# Designing a minibinder around an aspartate in a STAS/SEC14 domain

One aspartate stands out among the oily side chains at this site on a STAS/SEC14 domain-containing protein from Bacteroidota. A 64-residue minibinder points the start of its first helix toward it.

Target: MMYQILDLPPNMIGFKAEWKVTKKDFEEVVIPCVEKHVEKMGQINYMLVLKTSVKNFTFFAWIKDALMGLKHLTKWNRAAIVSDSKLVKFFTMIFSILIPGEFRAFSHSDLKLAITWVSKGILI

Starting binder: MYIFMLKAFIKLLKRSGQHAFLAELMADEEDADDVEELSEEEERIFDSVLGIVLYVIYYYNHHQ

The aspartate is the target's D65, which hydrogen-bonds with the backbone of binder residues 1 to 4. All structures and binding outcomes here come from computation, with nothing measured in a lab. Each mutant of the binder is compared with the parent sequence, the best one up to that point.

## F4Q and D31L

This mutant is a much poorer predicted binder, with no reliable pose. In the parent sequence, F4 rests against the target's W62, I63 and A66, while D31 only grazes target K55. Putting polar glutamine in that hydrophobic patch is the likelier problem, though the mutations are not separated.

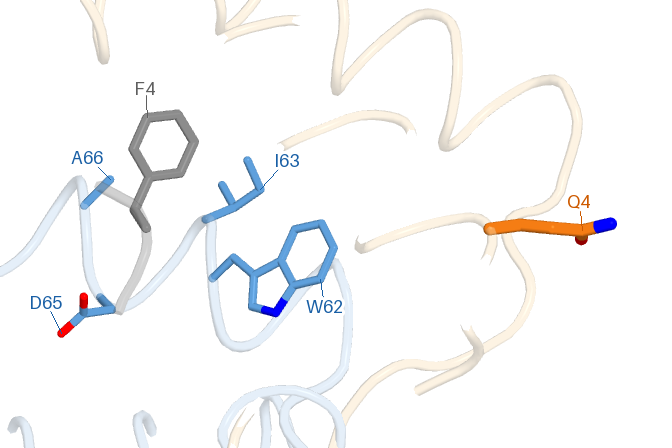
F4Q overlaid on the earlier pose near target W62, I63, D65 and A66, with the old side chain gray, the new one orange and target residues blue. Only one of the repeated predictions is pictured each time, with dashes for its possible hydrogen bonds; the text goes by what most predictions agree on, which may be fewer bonds.

## M1Q and F46K

Together these make a far poorer predicted binder that cannot be placed with confidence. M1 had nestled among the target's G69, L70, L73 and I99, and F46 against its F59 and W62. Both nonpolar contacts receive polar replacements, so either could be responsible.

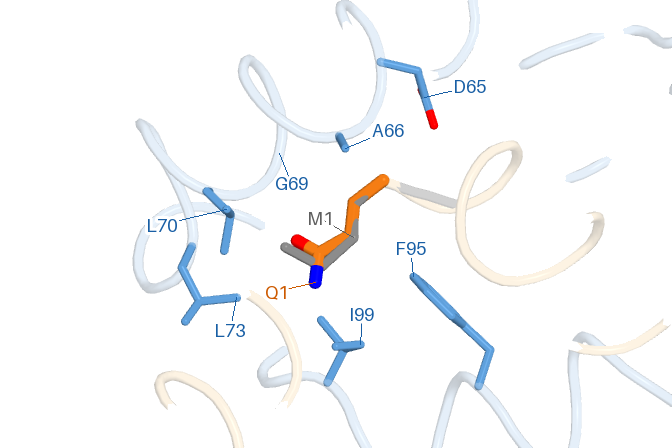
M1Q near target D65, L70, L73 and I99.

## M5F

Predicted binding holds steady with M5F. The ring meets the target's F91 and F95 just as methionine does, suggesting that either hydrophobe serves in this first-helix position. The parent sequence stays.

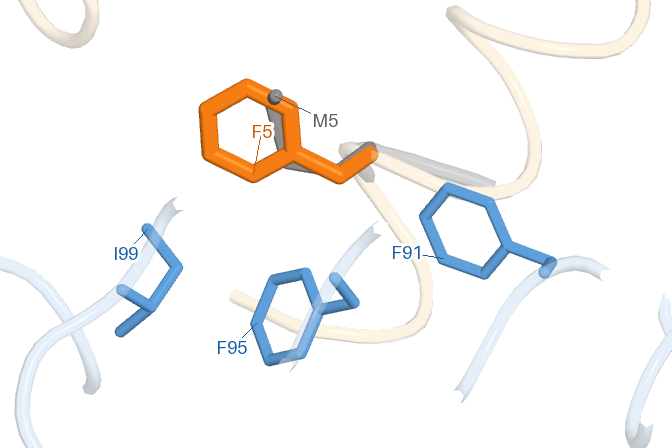
M5F beside target F91, F95 and I99.

## E29D

E29D is neither a better nor a poorer predicted binder, and is not kept. The shorter acid gives up hydrogen bonds to the target's S53 and S85, so these loop contacts appear dispensable.

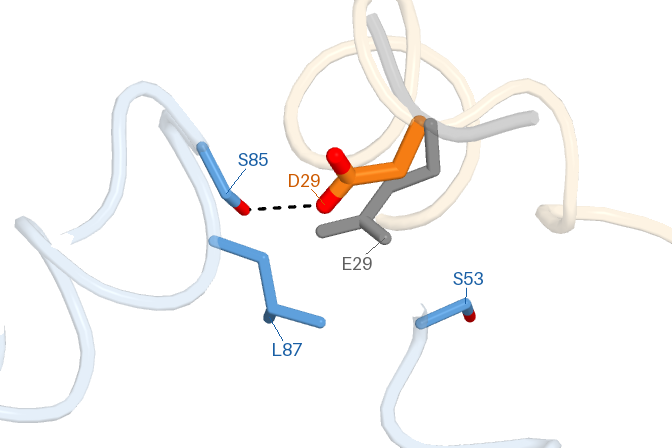
E29D near target S53, S85 and L87.

## L6M and E30P

This pair gives a better predicted binder and becomes the parent sequence. M6 keeps leucine's contacts with the target's V54, L87 and F91 and adds V88, perhaps through its longer, flexible reach. In the loop, P30 settles against target T52 and S53, where glutamate had no stable partner. Either could contribute.

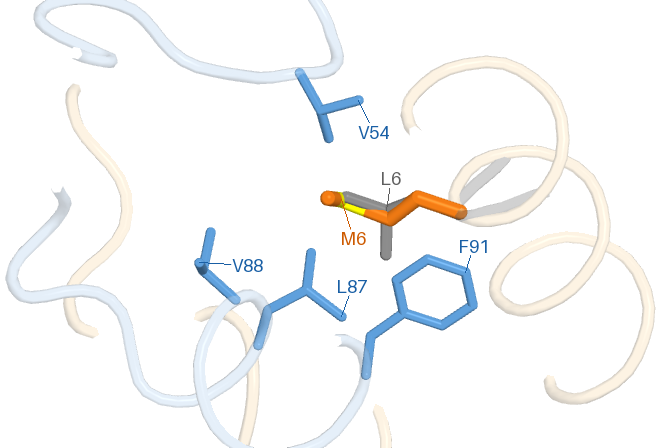
L6M among target V54, L87, V88 and F91.

## E24K, L25H and I45A

The triple mutant is a much poorer predicted binder. H25, in the second helix, keeps the backbone hydrogen bond to target L87 but loses leucine's packing against K86, L87 and F90. A45 hardly reaches target F59, and K24 drops a faint contact with K86. Lost hydrophobic packing is a plausible cause.

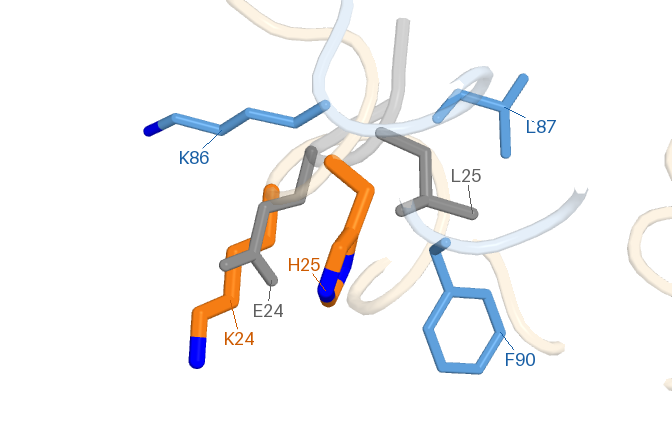
L25H and E24K near target K86, L87 and F90.

## M6L and Y60M

A poorer predicted binder results. Restoring leucine removes the contact with target V88, while M60, late in the third helix, touches target T74 but loses the tyrosine's contact with P100. The cost could lie at either position.

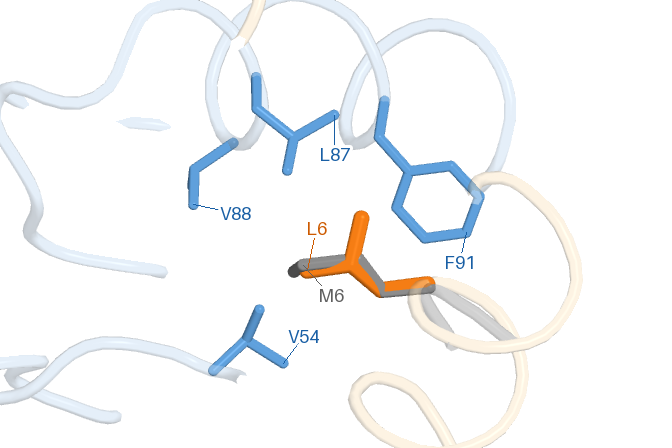
M6L among target V54, L87, V88 and F91.

## P30F and F46W

These larger rings yield a poorer predicted binder. F30 loses proline's hold on the target's T52 and S53. W46 still meets target F59 and W62, but binder L38 loses W62 and binder K7 loses a hydrogen bond to the target's V54 backbone. Tryptophan may be crowding its surroundings.

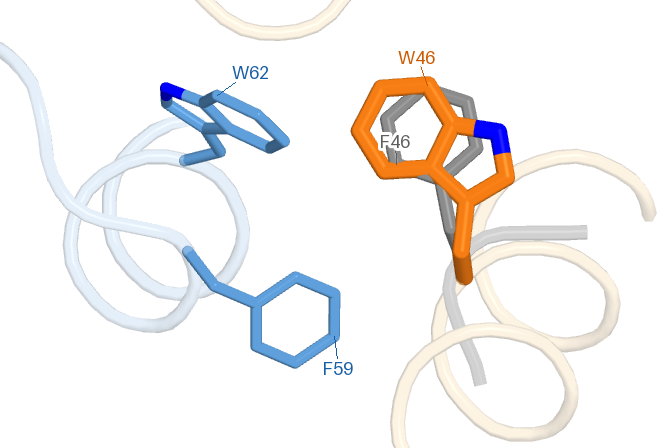
F46W against target F59 and W62.

## M5T, E42Y and Y60W

The combination is a far poorer predicted binder, without a trustworthy pose. Previously, M5 touched the target's F91 and F95, E42 its F59, and Y60 its T74 and P100. Small, polar threonine seems ill suited to an aromatic patch, but the added bulk at the other positions could also matter.

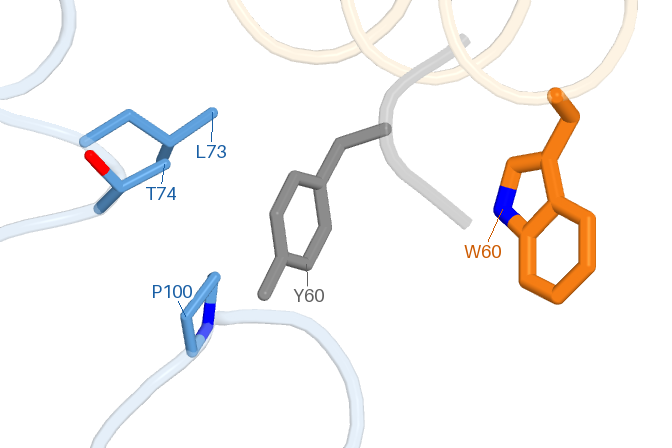
Y60W overlaid on the earlier pose near target L73, T74 and P100.

## F4Y

Adding one hydroxyl makes a poorer predicted binder. Y4 retains the packing against target W62, I63 and A66 and the backbone bond to D65, so the contacts do not explain the drop. Burying a polar group may be costly here.

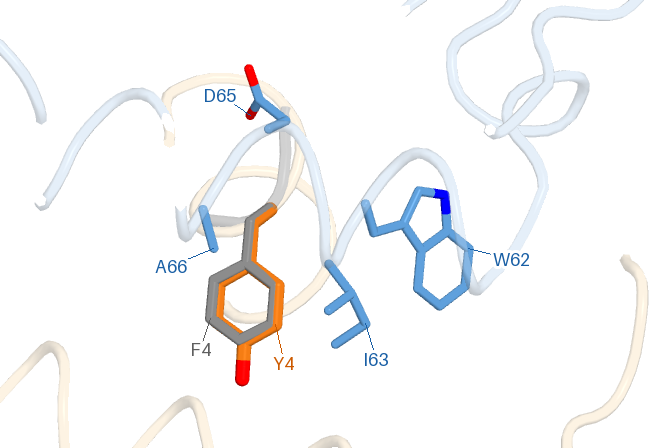
F4Y beside target W62, I63, D65 and A66.

## N61W

N61W is a better predicted binder and is carried forward. Near the end of the third helix, asparagine only brushed the target's L98. Tryptophan hydrogen-bonds to that residue's backbone and lies against target P100, probably helped by combining a broad ring with an NH donor.

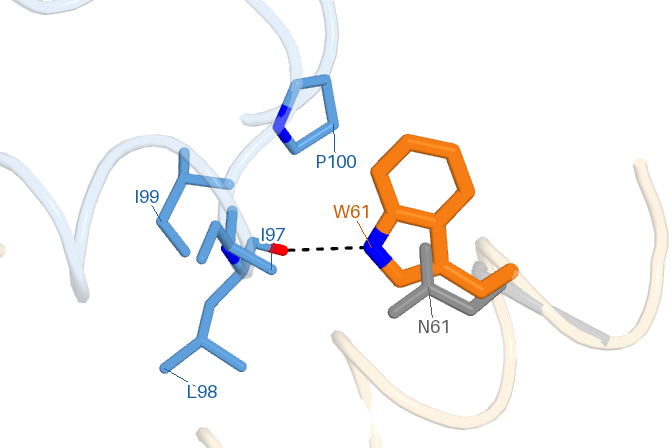
N61W beside target I97, L98, I99 and P100.

## M1F

With M1F, the design is a much poorer predicted binder. Phenylalanine keeps the backbone bonds to target D65 and the same neighbors, G69, L70, L73, F95 and I99, although binder F4 loses target I63. That hardly accounts for so large a drop, but a rigid ring may fit less well than a flexible chain.

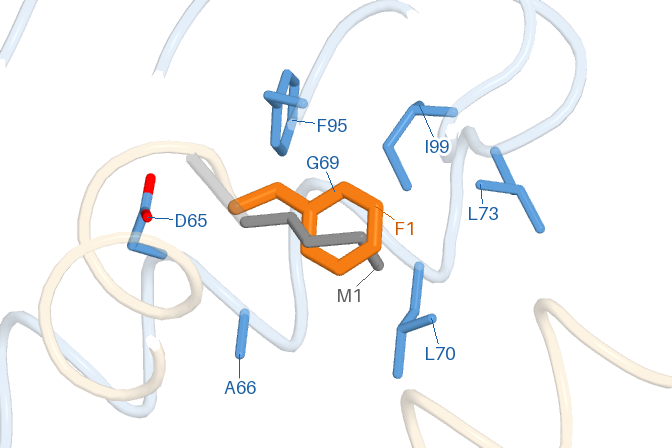
M1F among target D65, L70, L73, F95 and I99.

## L38M, E42Q and V53M

These mutations produce a better predicted binder, the new parent sequence. M38 still touches the target's F59 and W62, and Q42 stays against F59 while shedding a charge. The longer M53 keeps target L70 and also reaches A66. Fuller packing and less charge beside an aromatic ring could both help.

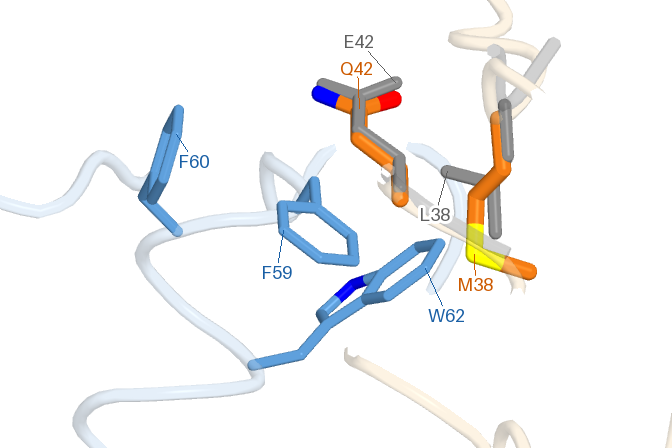
L38M and E42Q near target F59, F60 and W62.

## W61L

Leucine here makes a poorer predicted binder. It only skims the target's L98, losing both the hydrogen bond and the P100 contact. Hydrophobicity alone seems insufficient at this position.

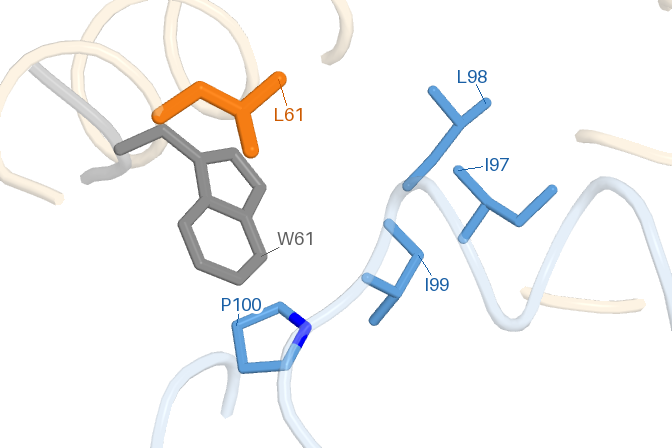
W61L beside target I97, L98, I99 and P100.

## P30E

Restoring glutamate gives a comparable predicted binder, and the parent sequence keeps proline. Packing against the target's T52 and S53 gives way to glancing contacts with S53 and K55. Proline thus seems to add little, which points toward L6M as the source of their earlier joint gain.

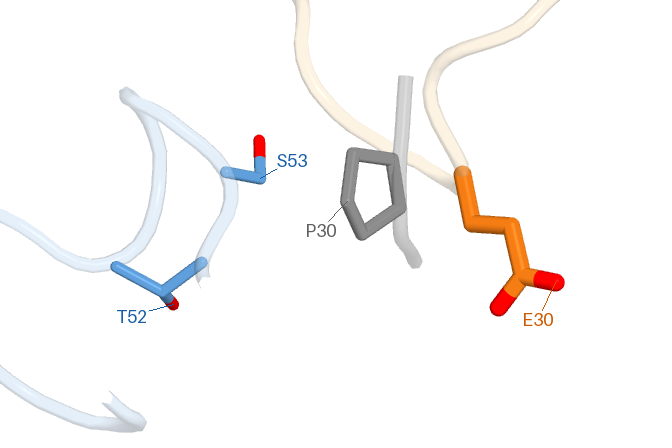
P30E near target T52 and S53.

## Y60L and W61D

Replacing both aromatics leaves a poorer predicted binder. L60 keeps target T74 and trades P100 for L73, while D61 finds no lasting partner. Neither now covers target P100, and aspartate's side chain cannot donate tryptophan's hydrogen bond, which may explain the decline.

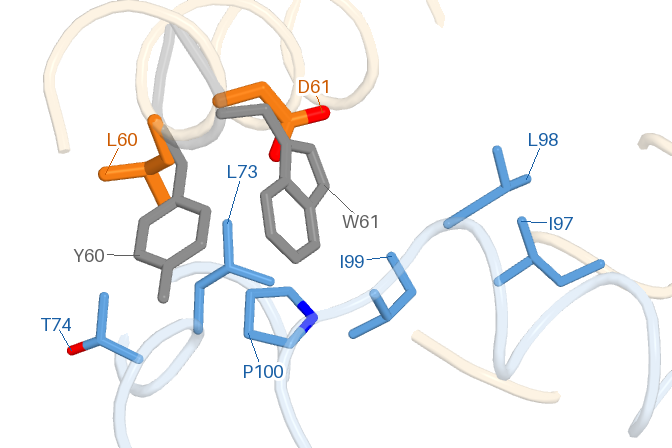
Y60L and W61D near target L73, T74, L98 and P100.

## Y2H and L25F

This mutant is a poorer predicted binder. The smaller H2 still hydrogen-bonds to the target's D65 and T92 but no longer packs against T92. F25 touches target K86, L87 and F90, yet loses the backbone hydrogen bond to L87. Either loss could matter.

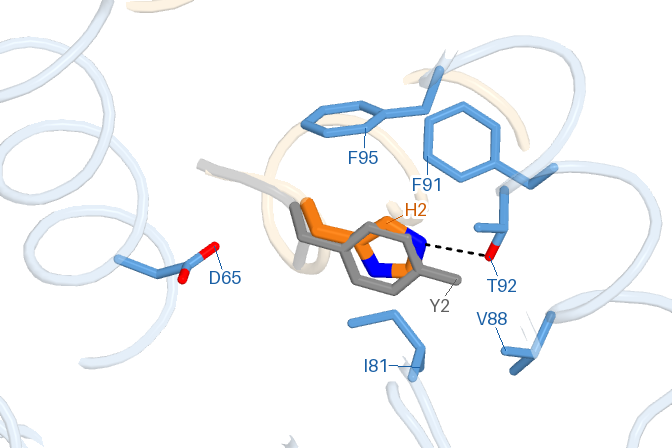
Y2H among target D65, I81, F91, T92 and F95.

## The final design

The best design carries L6M, E30P, L38M, E42Q, V53M and N61W. It is a far better predicted binder than the start, with a confidently modelled interface.

Final binder: MYIFMMKAFIKLLKRSGQHAFLAELMADEPDADDVEEMSEEQERIFDSVLGIMLYVIYYYWHHQ

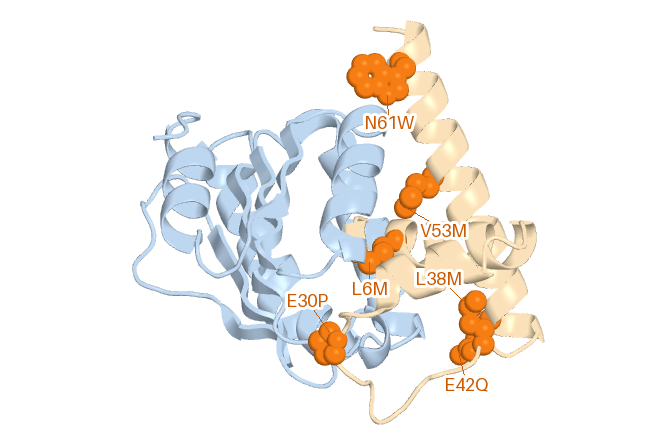
The final complex, with the target pale blue, the binder pale orange and side chains that differ from the start as orange spheres.

## What this target wants

The predictions favor a helix whose opening backbone bonds to the target's D65, surrounded by well-fitted hydrophobic side chains. On the binder, that means flexible methionine at position 1, phenylalanine at 4, either at 5, and probably methionine at 6. Farther along, they favor tryptophan at 61, bonding to the target's L98 backbone and covering P100.

Evidence from combined mutations is less certain, but supports keeping the binder's Y2, L25, I45, F46 and Y60, along with M38, Q42 and M53 as a group. Loop positions 29 and 30 look more forgiving.

The changes to avoid, by these predictions, are phenylalanine at 1, a hydroxyl on the ring at 4, smaller replacements at 61 and, more tentatively, polar side chains in the hydrophobic patches around the target's W62, L70, L87 and F91.